Student: The target is the Activator of Hsp90 ATPase homologue 1/2-like C-terminal domain-containing protein from Cryptosporidium: MTTISSKAYFRVPPSILYQSMLDERELTRLALGSPCKMDASIGGKFSLYNNYVEGEIEYLEPSRKIVQKWRCNSWKPDVYSKVTIEFLDIIGETDCTEIVLKQTSIPSLDKFGNPGCSDQCLIGWESNFWDRFEKVLGYPRLK

The starting antibody Fv, numbered sequentially along its heavy (HC) and light (LC) chains, is: VH: DVQLQQSGAELVRPGASVKLSCKASGYTFTNHAMHWVKQTPVHGLEWIGAINPETDYEAYSQKFKGKATKTADKSSSTAYMELRSLTSEDSAVYYCTILDAYWNFFEYWGQGTLVTVSS VL: DIVMTQSPKSMSMSVGERVTLSCKASENINRRLSWYQQKPEQSPKLLIYGATNRHTGVPDRFTGSGSATDFTLTLSSVQAEDLADYYCGQAQVLPATFGAGTKLELK

The two are predicted to dock like this:
Amino acid sequence: MTTISSKAYFRVPPSILYQSMLDERELTRLALGSPCKMDASIGGKFSLYNNYVEGEIEYLEPSRKIVQKWRCNSWKPDVYSKVTIEFLDIIGETDCTEIVLKQTSIPSLDKFGNPGCSDQCLIGWESNFWDRFEKVLGYPRLK
Amino acid sequence: DVQLQQSGAELVRPGASVKLSCKASGYTFTNHAMHWVKQTPVHGLEWIGAINPETDYEAYSQKFKGKATKTADKSSSTAYMELRSLTSEDSAVYYCTILDAYWNFFEYWGQGTLVTVSS
Amino acid sequence: DIVMTQSPKSMSMSVGERVTLSCKASENINRRLSWYQQKPEQSPKLLIYGATNRHTGVPDRFTGSGSATDFTLTLSSVQAEDLADYYCGQAQVLPATFGAGTKLELK
């Protein structure tokens, strides 16, 4: 089991980024049209990227924090990581957000015995979320 | 096994329209957007657009807006693309294909439909 | 649009030679780069996804590498069946874009 951290900075308020992580329509846009399901309540289940990613919401603090059980369908059945996403103000800036993501309990091997699950998660957050927030949803990214 | 079976070759005259089909099997049709790609010797592989047969998601390359119209029929698991106002520049092989949206690759391709526009 | 630039345009090879193909993206696409093989009269066939991952059934002699903007496909020992056109492509964002291709020919 391994842990990763990921950060990203945007010139939009925390409320906008928080909602984008929970809105089926925006998640479908991030997935370039692949169906997404999102029950945005505590205990609600979700499926992203044609069920490649699935999980359950454990905690919500509006505009500030999401905690979820999270897995890739390439992992062994019923193996979940824990993802904590925080949407923080940037000191001295208005309408800007620091996203801080921590993911724990990532398996070392997938269901086929292949290593690299943590590296794939790290790249996936960057490619499929942060980069697409800018390039697909139009949220300006900061250095 | 995922299969995308495309309609047969078309020989058409300038100014006409043609409607190409792509019948999907081996997966749940509504779980994927259908993408279309044009191939010519001059321009290589060009992405045309995508349509999700279940949602209101559509996307078009700016180059193909007004030229190509995409539809899907869920009951027959068939995607369609209509090309209008054909010119010789529309002569190409047209593929339907499915994108893996997480890894961003085109995994399954139809066999292609050759469209020849000649006077 | 993200421009994909492939080199060389073509090369002539003998069976058993090592081949290196290049693909450069005009913007950072992280590792979201794919390689496709296309033989005459056939549709493109996925070889490599995520810059380095071989698709099911692709022989070990195919190796993808690179990240960000610079990517390489290497064939460690070319076989006669590998003579084809090779394309790189990205679908990190739409429109999806492809390189112009590299043609491998038998010398």

Tutor: All structures and outcomes here are computed predictions, untested by experiment.

Student: What does LC E27Q do?

Tutor: LC E27 forms a salt bridge with target K135. The mutant is predicted to bind much more weakly than the starting design, which remains the current lead. It cannot be placed reliably on the target, so its contacts are unknown. Glutamine keeps glutamate's size, which suggests that the lost charge matters.

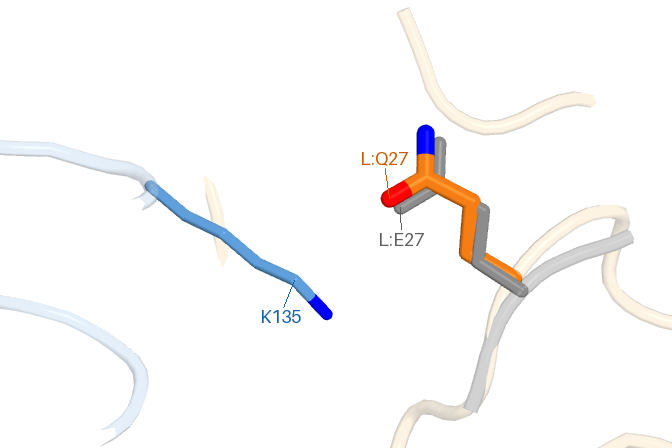
LC E27Q beside target K135, with the old side chain gray, the new one orange and the target blue. Dashes in these pictures mark polar contacts in a single prediction; the text counts only contacts that most of the models share.

Student: What about LC R32Y?

Tutor: LC R32 rests against target S127 and hydrogen-bonds to N128. With tyrosine, predicted binding is far weaker, so arginine stays. The tyrosine hydrogen-bonds to target Q120 and lies against I123 and S127, but LC N28 loses its backbone hydrogen bond to target K135. Fitting a rigid ring against this helix may displace the loop.

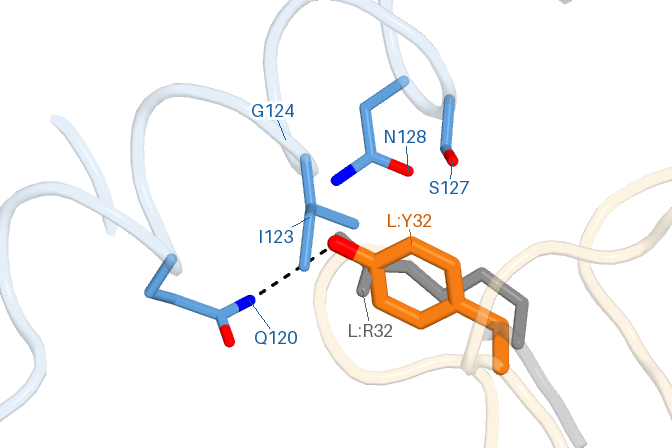
LC R32Y with target Q120, I123, S127 and N128.

Student: And LC R32K?

Tutor: This replaces the same arginine at target S127 and N128. The mutant is predicted to bind much more tightly and becomes the current lead. Lysine keeps the N128 hydrogen bond, though it sits near the positive target R132. LC N30 now packs against target S127 instead of hydrogen-bonding to it, and HC A101 leaves target A31. These contacts hardly explain the gain; perhaps a smaller side chain fits more easily.

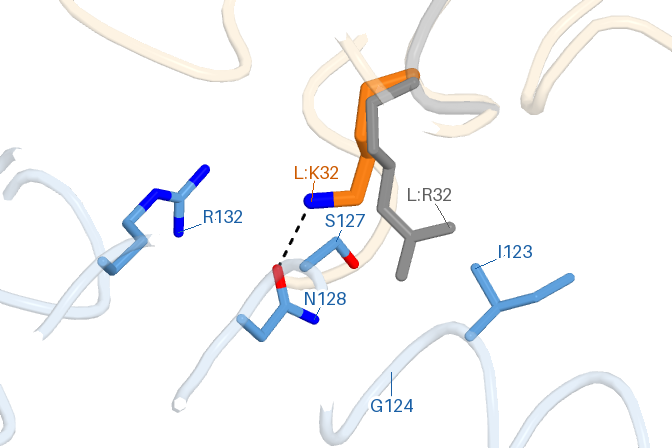
LC R32K with target S127, N128 and R132.

Student: How does LC Q92E fare?

Tutor: LC Q92 touches target S127 and hydrogen-bonds to that residue's backbone, to D131 and, through its own backbone, to R132. Predicted binding weakens sharply, and the mutation is dropped. No dependable pose emerges, but glutamate's side chain cannot donate hydrogen bonds and would probably repel target D131.

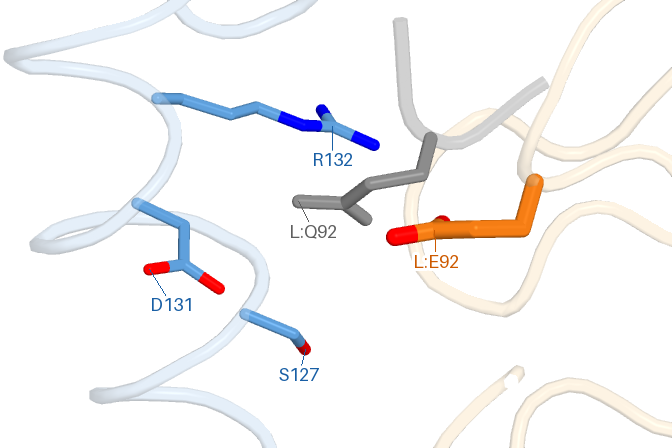
LC Q92E with target S127, D131 and R132.

Student: What happens with HC D56N?

Tutor: In the current lead, HC D56 has no lasting contact with the target. Even so, the mutant is predicted to bind more weakly, so aspartate stays. Asparagine makes no stable contact either, while HC Y57 leaves target L32 and the LC E27 salt bridge disappears. The cause is unclear, although HC D56 pairs with target R25 in the starting design, so its charge may help.

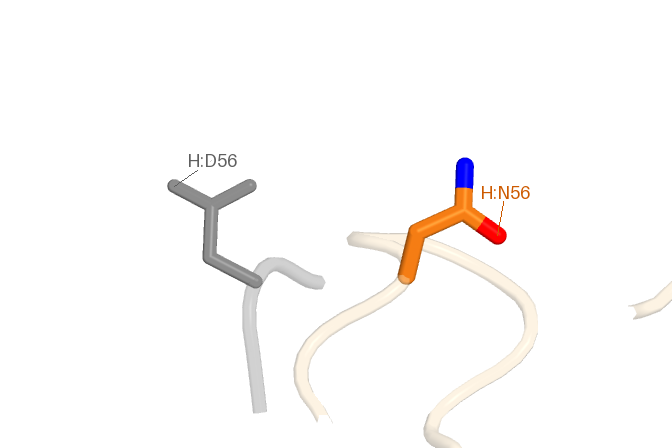
HC D56N, with the old binder laid onto the new pose and no target residue near enough to draw.

Student: What comes of LC L94W?

Tutor: LC L94 nestles against target L32. Tryptophan is predicted to make the antibody bind much more weakly and is not kept. It still touches target L32, but LC E27 loses its salt bridge and LC Q92 no longer packs against target S127. The bulky ring probably pushes neighbouring LC contacts out of position.

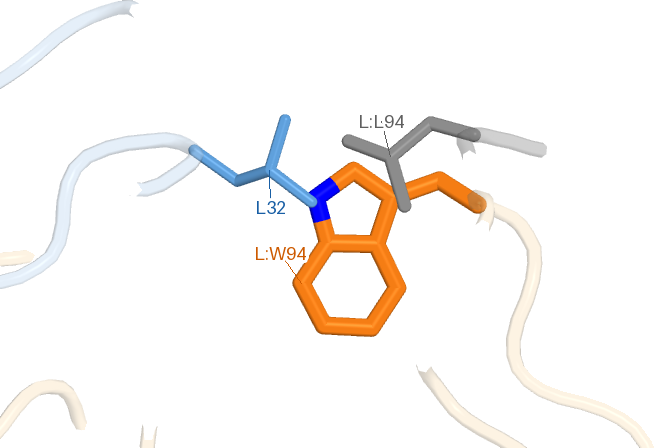
LC L94W with target L32.

Student: Back at LC position 32, what does K32N do?

Tutor: The lysine hydrogen-bonds to target N128, close to R132. Predicted binding is about the same, so the current lead keeps lysine. Asparagine hydrogen-bonds to target S127, as does LC N30, and HC N31 and N104 gain bonds to target N50 and N128, respectively. However, HC A101 leaves target Y49, and LC A91 loses its backbone bond to target R132. Positive charge seems dispensable here, and modest size may matter more.

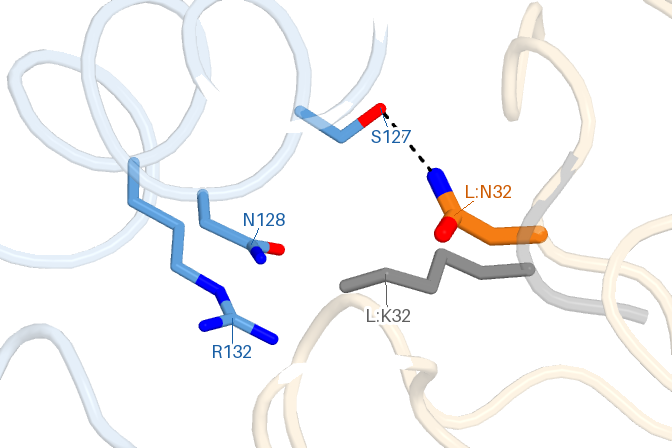
LC K32N with target S127, N128 and R132.

Student: And HC A33P?

Tutor: HC A33 only grazes target G33. The mutant is predicted to bind more tightly and takes over as the current lead. Proline presses against target G33 and S34, while HC T55 reaches the target's G33 backbone and P35. The LC E27 salt bridge and the LC A91 backbone bond are lost. Proline's compact ring plausibly fills space beside the glycine and may stiffen the antibody loop.

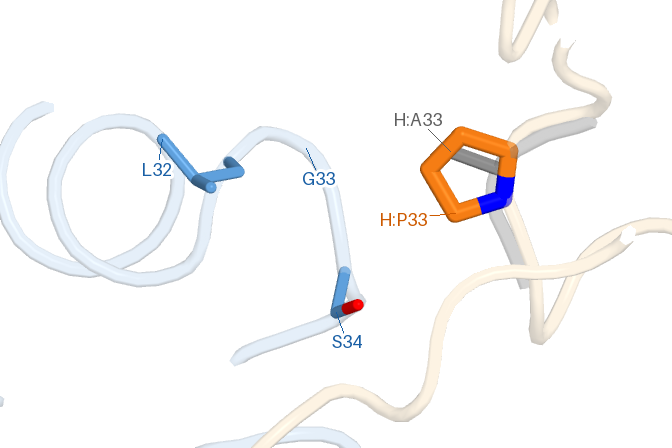
HC A33P with target L32, G33 and S34.

Student: What is the effect of HC N31S?

Tutor: HC N31 leans on target N50 and hydrogen-bonds to it through its own backbone. Predicted binding is essentially unchanged, and asparagine is retained. Serine keeps the bond but gives up the packing, and LC A91 regains its bond to target R132. A backbone contact presumably depends little on which of these side chains is present.

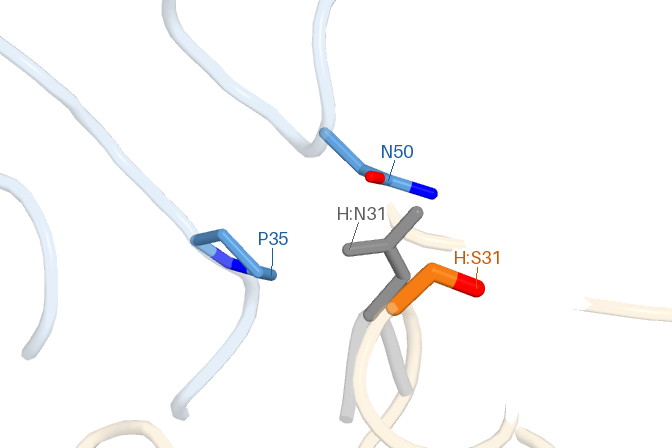
HC N31S with target P35 and N50.

Student: How about HC Y57L?

Tutor: HC Y57 lies across target L32 and G33. This mutant is predicted to bind far more weakly and is set aside. Leucine finds no stable contact, HC P33 slips off target G33, and HC T55 loses both its contacts, although LC A91 recovers its backbone bond. Leucine's branched, nonpolar end may sit poorly against this loop's backbone and disturb its neighbours.

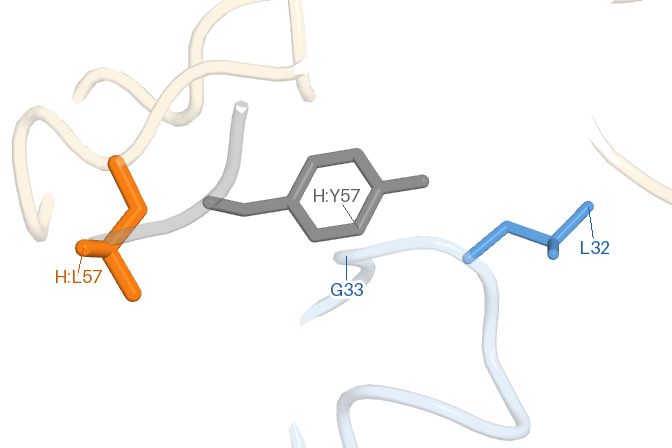
HC Y57L with target L32 and G33.

Student: What does LC A91V do?

Tutor: LC A91 just brushes target L32 and R132. With valine, the antibody is predicted to bind more tightly, making this the current lead. Valine's backbone hydrogen-bonds to target R132, the LC E27 salt bridge returns, and HC Y57 bonds to the backbone of target L32. HC T55 loses its contacts, and HC Y102 leaves target V53. The benefit may be indirect, with the branched side chain steadying its loop.

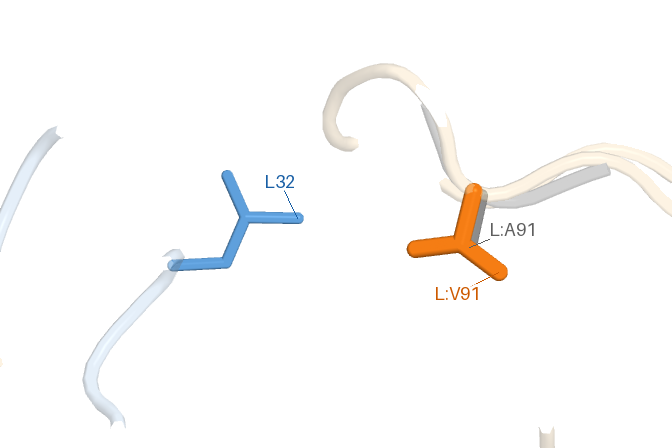
LC A91V with target L32.

Student: What happens with HC Y57F?

Tutor: The tyrosine now covers target L32 and G33 and hydrogen-bonds to the L32 backbone. Predicted binding holds about level, so tyrosine stays. Phenylalanine preserves the packing without that bond, and HC N52 loses its bond to the target G33 backbone. The hydroxyl appears to add little.

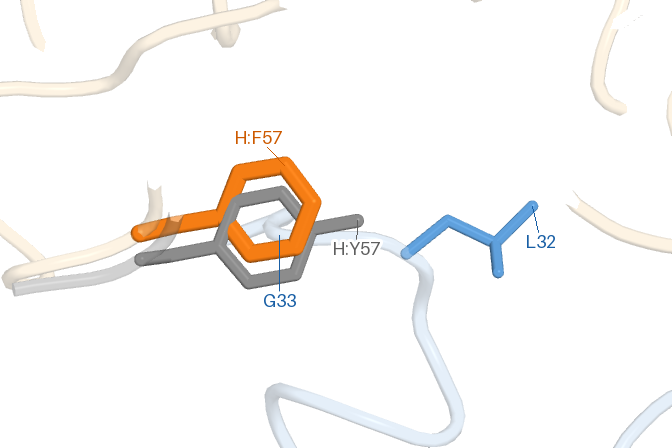
HC Y57F with target L32 and G33.

Student: And HC Y57N?

Tutor: This removes the whole ring from target L32 and G33. The mutant is predicted to bind about as tightly as the current lead, which stands. Asparagine has no persistent contact, HC P33 and N52 let go of target G33, and HC N31 trades packing for a backbone bond at target N50. The contacts do not explain why asparagine is tolerated when leucine is not. A small polar group may suit exposed backbone better, or LC V91, absent from the leucine mutant, may cushion the loss.

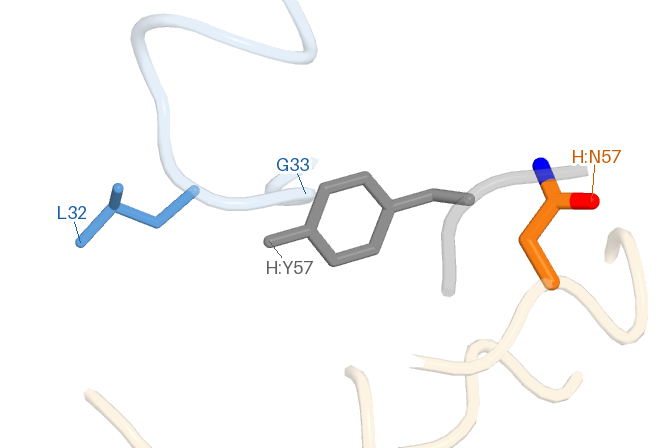
HC Y57N with target L32 and G33.

Student: What about HC Y102H?

Tutor: HC Y102 sits against target Y49 and Y52. There is no appreciable change in predicted binding, and the mutation is not adopted. Histidine touches both tyrosines too, suggesting that a smaller aromatic ring suffices.

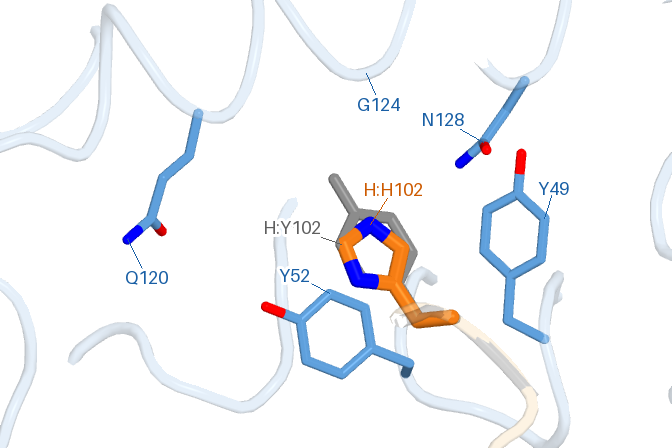
HC Y102H with target Y49, Y52, Q120, G124 and N128.

Student: Which design is best overall?

Tutor: The one combining LC R32K, HC A33P and LC A91V. It is predicted to bind much more tightly than the starting design, with a confidently modelled interface. Its sequence is: VH: DVQLQQSGAELVRPGASVKLSCKASGYTFTNHPMHWVKQTPVHGLEWIGAINPETDYEAYSQKFKGKATKTADKSSSTAYMELRSLTSEDSAVYYCTILDAYWNFFEYWGQGTLVTVSS VL: DIVMTQSPKSMSMSVGERVTLSCKASENINRKLSWYQQKPEQSPKLLIYGATNRHTGVPDRFTGSGSATDFTLTLSSVQAEDLADYYCGQVQVLPATFGAGTKLELK

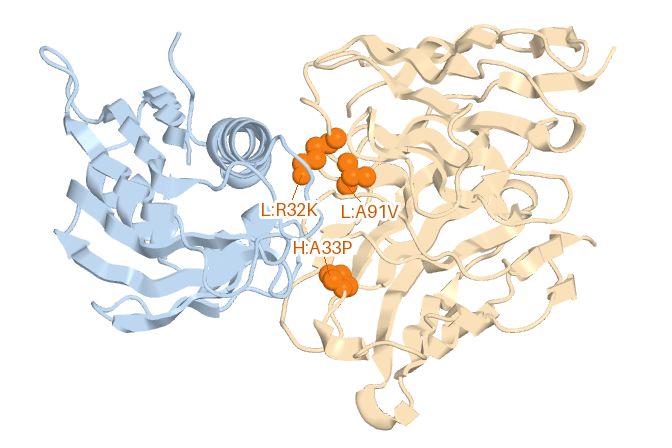
The whole final complex, with the target pale blue, the antibody pale orange and the side chains that differ from the start as orange spheres.

Student: So what does this target want from a binder?

Tutor: Along the target's helical stretch from S127 to K135, the predictions favor well-matched polar partners: glutamate at LC 27 facing target K135, neutral glutamine at LC 92 beside target D131, and lysine or asparagine at LC 32. They also prefer valine to alanine at LC 91, whose backbone meets target R132.

At the target's L32 to S34 loop, they favor compact packing from proline at HC 33 and leucine at LC 94, while HC 57 accepts tyrosine, phenylalanine or asparagine. Against target Y49 and Y52, either tyrosine or histidine serves at HC 102, and HC 31 takes asparagine or serine beside target N50.

The predictions argue against neutralizing LC E27 or HC D56, placing a negative charge at LC 92, putting bulky rings at LC 32 or 94, and using leucine at HC 57.